# Variants of a minibinder against a DUF465 domain-containing protein

Target, a DUF465 domain-containing protein: MFHEHRDIITKLKQENARFHKIFDRHNELDEEIIELEKNFAEQAEIEKKKKEKLKLKDEVYSLIMEYKNSQ

Starting binder: SLSLSELQQELIDEFLFYNMMLDIDSDGSRVILYVLKSQPDFDFSDEGFDKVEKESAKLVKELYGSEEDEKEQKEQFKVFKKRAKELFEEYLNQ

The predicted pose of the binder on its target:
């Protein structure tokens, strides 16, 4: 399971600037959500970031499927 | 060959990807990554894993406080630790 994805992640991060940006942004959003939760921020603010993560996840999935189909 | 810090980054990337692709973007798994990133001296030892487990379990309880989130953190930590140990064995066999 993880082994199959490790090579794909490494290659896409090196070869696709869009993938690299999206992967990094998704990671940043995870940290921002935890910091907001620790500081008792409004749920609307947290939910906005969770929705942004879902959009990025969909785009990452599309990029991975494009990569797999081109092999 | 990879350094331990590079191996930790590889583990972070793989577990983040696992969370994204398996639709398991859960509070527990997010907290595990957060705690791991806060420990740049993580060395893949049993003591290192125990520290991540305890800190992530504590944070999940403080932030969410539900039995479901606590149970989920425990399950995700098992997956995390299993993969981390496999990665470390690959590193030692290089």
């Amino acid at each position: 399971m993880f082994h199959e994805h490790r090579d794909i992640i490494t290659k896409l991060k090196q070869e696709n600037a869009r993938f690299h940006k999206i992967f990094d942004r998704h990671n940043e959003l995870d940290e921002e959500i935890i910091e907001l939760e620790k500081n008792f921020a409004e749920q609307a603010e947290i939910e906005k970031k969770k929705k942004e993560k879902l959009k990025l996840k969909d785009e990452v999935y599309s990029l991975i499927m494009e990569y797999k189909n081109s092999q | 060959s990879l350094s331990l810090s590079e191996l930790q980054q590889e583990l972070i990337d793989e577990f983040l990807f696992y969370n994204m692709m398996l639709d398991i973007d859960s509070d527990g798994s997010r907290v595990i990554l957060y705690v791991l990133k806060s420990q740049p001296d993580f060395d893949f030892s049993d003591e290192g894993f125990d520290k991540v487990e305890k800190e992530s379990a504590k944070l999940v309880k403080e932030l969410y406080g539900s039995e479901e989130d606590e149970k989920e953190q425990k399950e995700q930590f098992k997956v995390f630790k299993k993969r981390a140990k496999e990665l470390f064995e690959e590193y030692l066999n290089q």

All structures and binding outcomes described here were computed, and none was measured.

## Aromatic residues of binder helix 1

In the model, phenylalanine in place of Tyr18 left the binder no more or less sticky toward the target. Either ring rested against target Phe2, suggesting that the hydroxyl contributed little. The starting binder remained the template, the best design so far and the basis for the next variant.

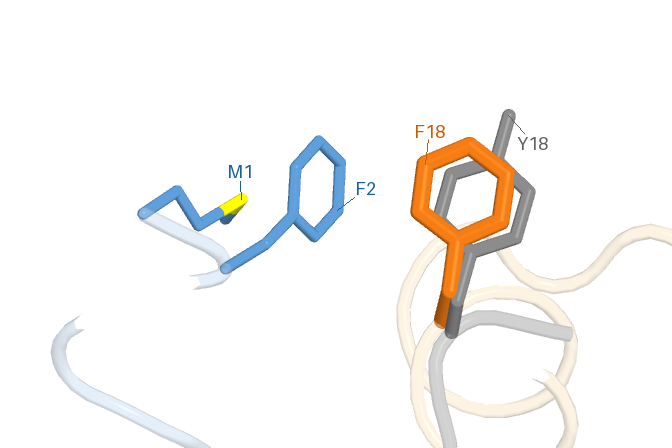
Phenylalanine (orange) in place of binder Tyr18 (gray), with target Met1 and Phe2 (blue). Throughout, dashed lines are the polar contacts of just the one model drawn; some don't hold up in repeat predictions, and the text doesn't count them.

Judged against the template, tyrosine in place of Phe17 weakened predicted binding. Binder Phe17 had nestled among target His5, Ile9, Phe23 and Ile64. The variant could not be placed reliably on the target, so its contacts were unknown, but a hydroxyl may have been costly to bury in this largely nonpolar site. Phenylalanine was kept.

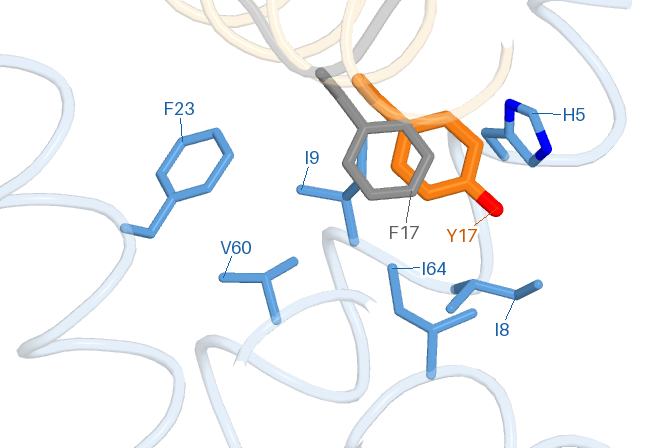
Tyrosine in place of binder Phe17, overlaid on the template's pose, with target His5, Ile9, Phe23 and Ile64.

Tryptophan in place of Tyr18 seemed to do nothing for modelled binding. The larger ring reached beyond target Phe2 to Met1 and His5, while binder Lys37 lost its hydrogen bond to target Asn27. Covering more of the target's N-terminus brought no evident net benefit, and the template stood.

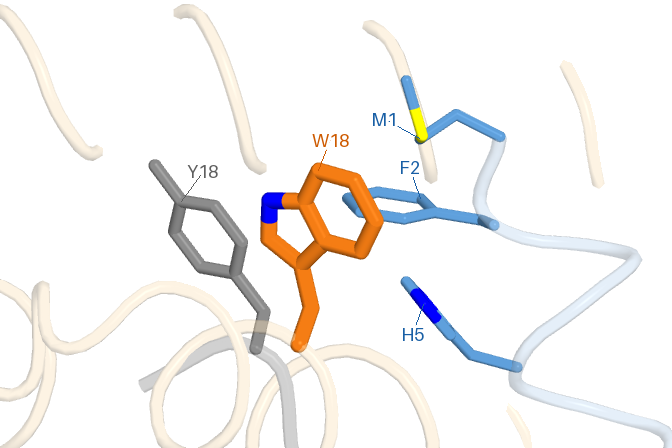
Tryptophan in place of binder Tyr18, with target Met1, Phe2 and His5.

## Along the target helix from Phe23 to Glu37

With leucine in place of binder Arg30, predicted affinity was retained. The arginine had lain against target Asp30 and Ile34 and formed a salt bridge with Glu37, but it also sat near the target's positive Lys50 and Lys53. Leucine touched only Asp30, and binder Leu59 gained contact with target Lys38. Lost attraction and relieved repulsion may have cancelled. The mutation was not adopted.

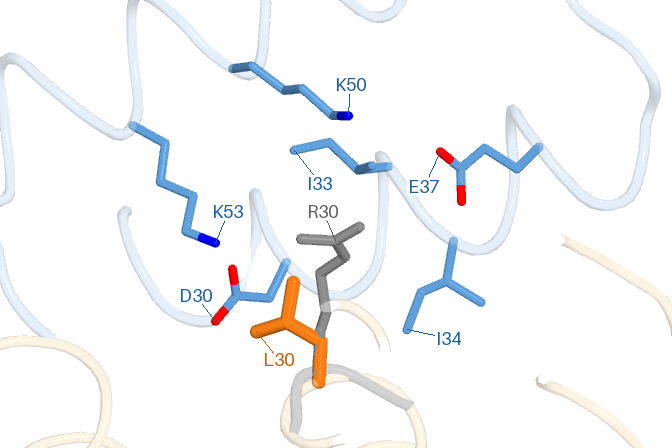
Leucine in place of binder Arg30, with target Asp30, Ile34, Glu37, Lys50 and Lys53.

Serine in place of Leu16 made the binder stickier toward the target in the prediction. Leucine had leaned on target Phe23 and Asn27; serine still touched Phe23 and formed a hydrogen bond to Asn27, whose amide plausibly preferred a small polar partner. Other shifts may also have mattered. Binder Met20 gained a backbone hydrogen bond to target Lys57, while binder Asp23 lost its salt bridge to that lysine and binder Lys37 its hydrogen bond to target Asn27. Binder Asp27 also no longer lay near the like-charged target Glu37. This variant became the template.

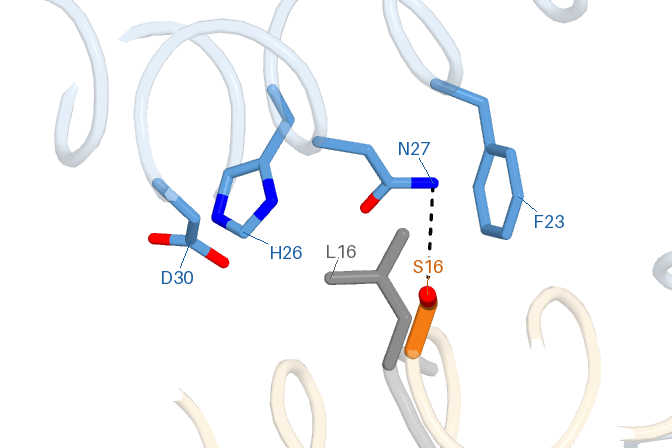
Serine in place of binder Leu16, with target Phe23, His26, Asn27 and Asp30.

Compared with this template, valine in place of Arg30 conferred no change in computed binding. Here the arginine had touched target Asp30 and lain near Lys53, without a salt bridge. Valine met target Asp30 and Ile34, and binder Met20 settled against target Lys57. The added nonpolar contact apparently offered no net advantage, and arginine stayed.

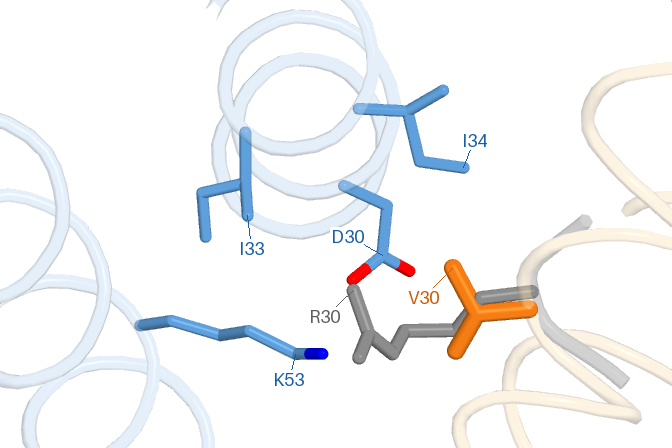
Valine in place of binder Arg30, with target Asp30, Ile33, Ile34 and Lys53.

## Binder helices 4 and 3

Tryptophan in place of Arg83 appeared to help predicted binding. The arginine had contacted target Phe2 and His3, hydrogen-bonding to the latter, but held its charge close to target Arg6. Tryptophan kept only the Phe2 contact, while binder Arg30 regained contact with target Ile34. Removing the repulsion and setting a ring against Phe2 probably outweighed the lost hydrogen bond. Trp83 joined Ser16 in the template.

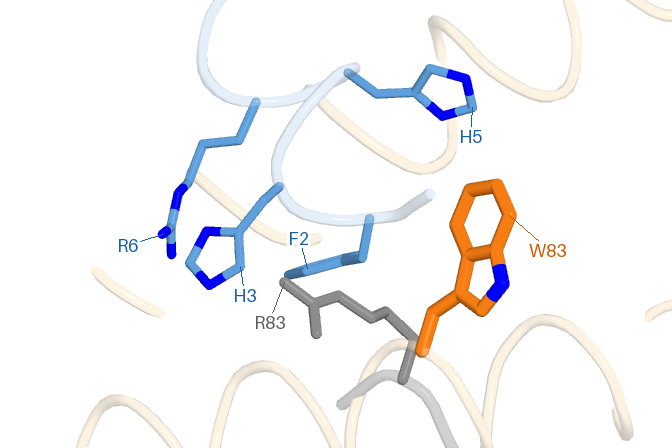
Tryptophan in place of binder Arg83, with target Phe2, His3, His5 and Arg6.

For phenylalanine in place of Leu63, predicted affinity fell far below the template's. Leucine had fitted against target Glu37 and Lys38, whereas the ring met only Lys38. A new contact between binder Glu14 and target His3 did not compensate. The rigid ring may have conformed poorly to the aliphatic stems of the charged target residues, and it was dropped.

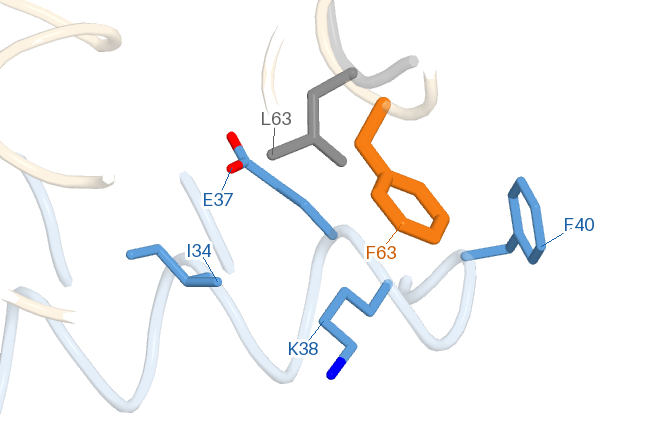
Phenylalanine in place of binder Leu63, with target Ile34, Glu37, Lys38 and Phe40.

Tyrosine in place of Leu63 rendered the modelled binder far less sticky. It touched target Lys38 and Phe40 but also missed Glu37, and binder Leu59 parted from target Lys38. Together, the aromatic variants suggested that fit against Glu37 mattered more than added bulk. Leucine remained.

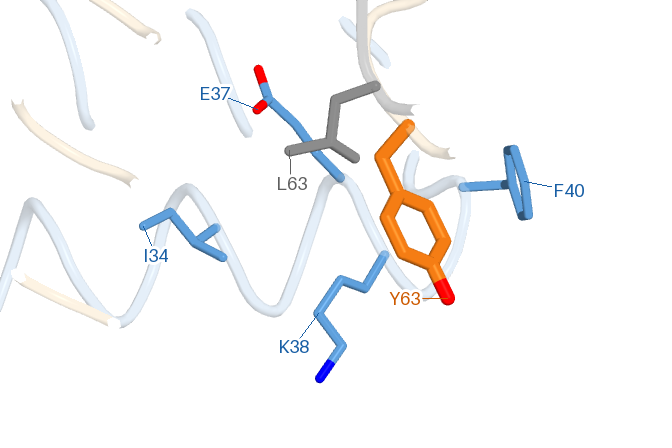
Tyrosine in place of binder Leu63, with target Ile34, Glu37, Lys38 and Phe40.

## Binder helix 2 and the preceding loop

Relative to the template, glutamine in place of Leu22 together with asparagine in place of Asp27 improved predicted binding. Binder position 22 kept its backbone hydrogen bond to target Lys57. Binder Asp27 had lacked a steady partner, and its replacement only grazed target Lys50. Elsewhere, binder Asn19 gained a hydrogen bond to target Asp30, although binder Asp25 drew near that same negative charge. Binder Met20 lost its backbone hydrogen bond to target Lys57, and binder Tyr34 and Lys37 stopped packing against target Glu31. These mixed shifts did not clearly explain the gain, and neither mutation was tested alone. Both were carried forward.

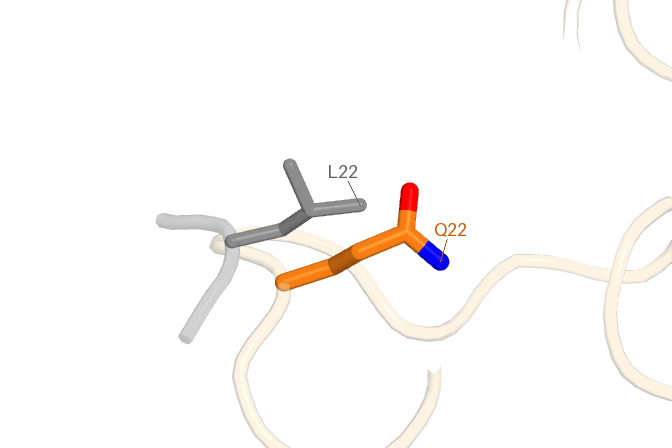
Glutamine in place of binder Leu22, with no target residue near enough to be drawn.

Alanine in place of Arg30 seemed to hurt computed binding. In this template, the arginine stretched across target Asp30, Ile33 and Ile34 and paired with Glu37, though still near Lys50 and Lys53. Alanine reached only Asp30. A new contact between binder Val31 and target Ile34 was apparently too little to make up the difference, and the mutation was set aside.

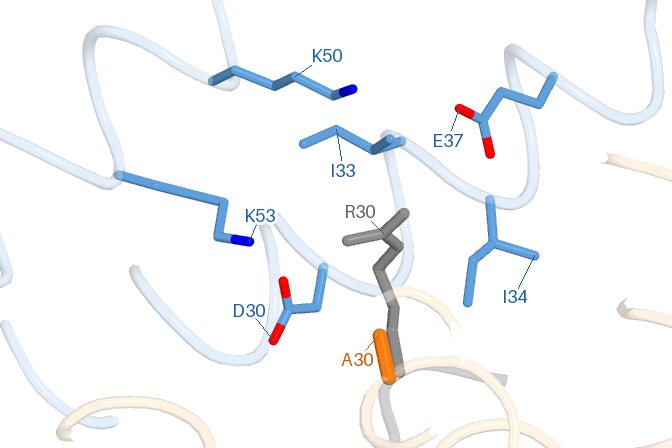
Alanine in place of binder Arg30, with target Asp30, Ile33, Ile34 and Glu37.

When leucine in place of Arg30 was tried on this template, predicted affinity was greatly diminished. Leucine likewise touched only target Asp30. In addition, binder Ser16 lost contact with target Phe23, and binder Asn19 lost its hydrogen bond to target Asp30, which may explain why leucine fared worse than alanine. The same mutation had been neutral in the starting binder despite removing the same salt bridge, so the arginine's value probably depended on the surrounding interface. It was retained.

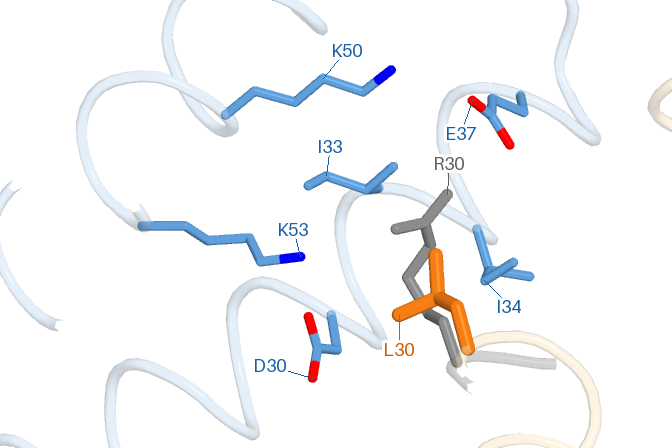
Leucine in place of binder Arg30, with target Asp30, Ile33, Ile34 and Glu37.

## Facing the target's N-terminal region

Asparagine in place of binder Glu14 was predicted to make the binder neither more nor less sticky. It preserved contact with target Phe2 and Arg6 but gave up the salt bridge to Arg6. That bridge may have been dispensable because binder Glu90 also paired with this arginine. The template was unchanged.

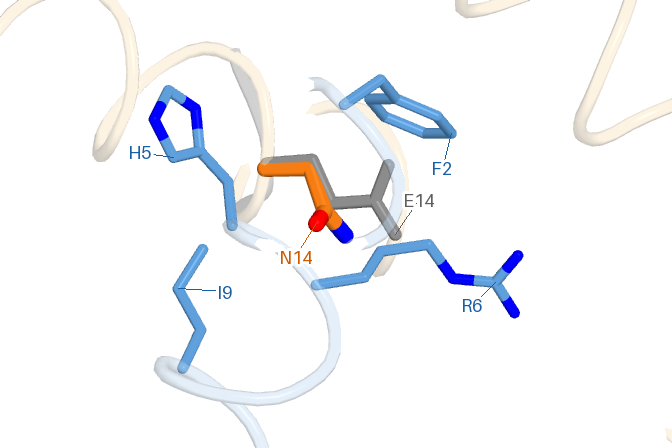
Asparagine in place of binder Glu14, with target Phe2, His5, Arg6 and Ile9.

Set against the template, leucine in place of Asp13 combined with valine in place of Phe17 sharply reduced predicted binding. Binder Leu13 touched target Lys13 and Phe23 but could not reproduce the aspartate's salt bridge to Lys13. Binder Val17 kept target Ile9 and Phe23 and picked up Phe2 and Lys13, while losing His5, Phe19 and Ile64. Binder Glu90 also lost its bridge to target Arg6. Lost charge pairing, an underfilled hydrophobic site or both could have been responsible. Neither mutation was kept.

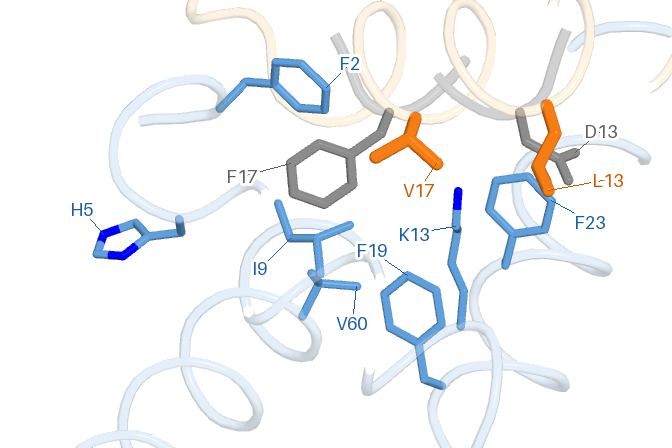
Leucine in place of binder Asp13 and valine in place of binder Phe17, with target Ile9, Lys13, Phe19 and Phe23.

Histidine in place of Glu86 appeared to have no effect on modelled binding. The glutamate had only brushed target His3, and histidine lay just as lightly against target Arg6. The position seemed peripheral, and glutamate stayed.

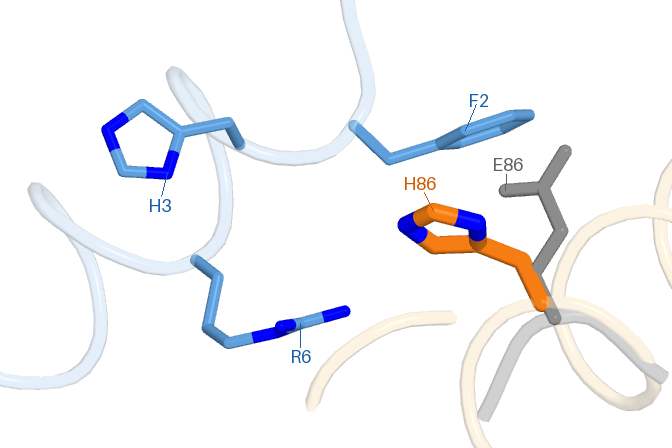
Histidine in place of binder Glu86, with target Phe2, His3 and Arg6.

## Beside target Glu37 and Lys38

With arginine in place of binder Leu63, computed affinity was lower than the template's. Arginine maintained contact with target Glu37 and Lys38 and hydrogen-bonded to their backbone. Binder Asp25 gained a salt bridge to target Lys50, while binder Tyr34 no longer packed against target Glu35. Keeping the Glu37 contact may explain why the loss was milder than with the aromatic residues, but the contacts did not readily account for the loss itself. The mutation was not adopted.

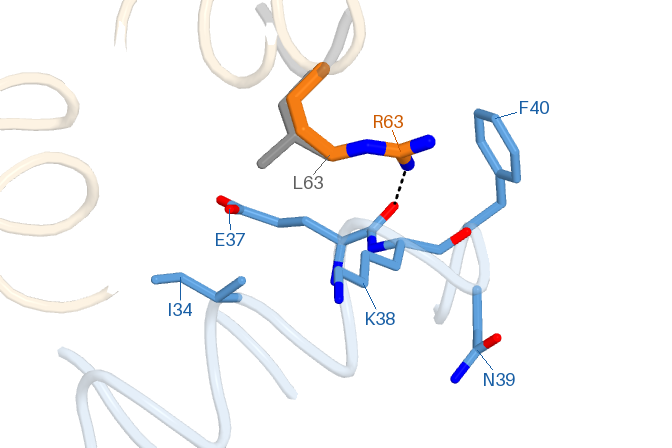
Arginine in place of binder Leu63, with target Glu37, Lys38, Asn39 and Phe40.

## The interface as a whole

The best design carried serine in place of Leu16, glutamine in place of Leu22, asparagine in place of Asp27 and tryptophan in place of Arg83. It was predicted to bind far better than the starting binder, and its interface was modelled with confidence.

Final binder: SLSLSELQQELIDEFSFYNMMQDIDSNGSRVILYVLKSQPDFDFSDEGFDKVEKESAKLVKELYGSEEDEKEQKEQFKVFKKWAKELFEEYLNQ

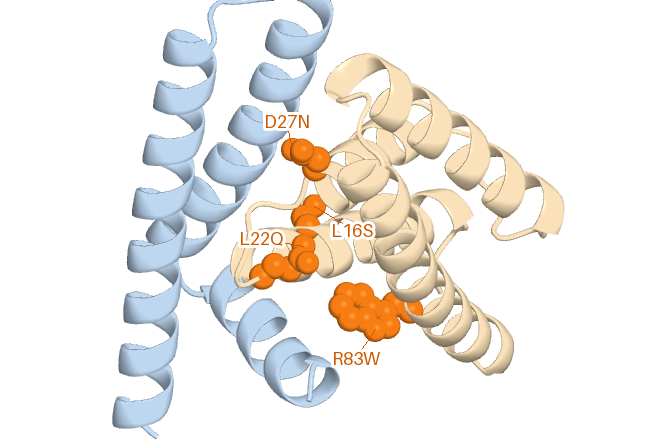
The final complex, with the target in pale blue, the binder in pale orange and the side chains that differ from the start as orange spheres.

The predictions favored a hydrophobic center on binder helix 1, with phenylalanine at position 17 against target His5, Ile9, Phe19, Phe23 and Ile64. Beside it, binder Met20 covered target Phe23, His26 and Val60, and binder Met21 met target Tyr61. The models also preferred a small polar residue at binder position 16, tryptophan over arginine at 83 beside target Phe2, and leucine at 63 against target Glu37 and Lys38. Neutral amides at binder positions 22 and 27 were favored as a pair, and in their presence so was a long arginine at 30 reaching target Glu37.

Polar contacts surrounded this center. Binder Asp13, Asp25, Lys37 and Glu90 paired with target Lys13, Lys53, Glu31 and Arg6, respectively, and binder Asn19, Tyr34 and Tyr64 supplied hydrogen bonds, although none of these was tested alone. Binder positions 14, 18 and 86 tolerated the mutations tried.

The predictions disfavored tyrosine at binder position 17, leucine at 13 combined with valine at 17, aromatic residues or arginine at 63, and, in the final interface, alanine or leucine at 30.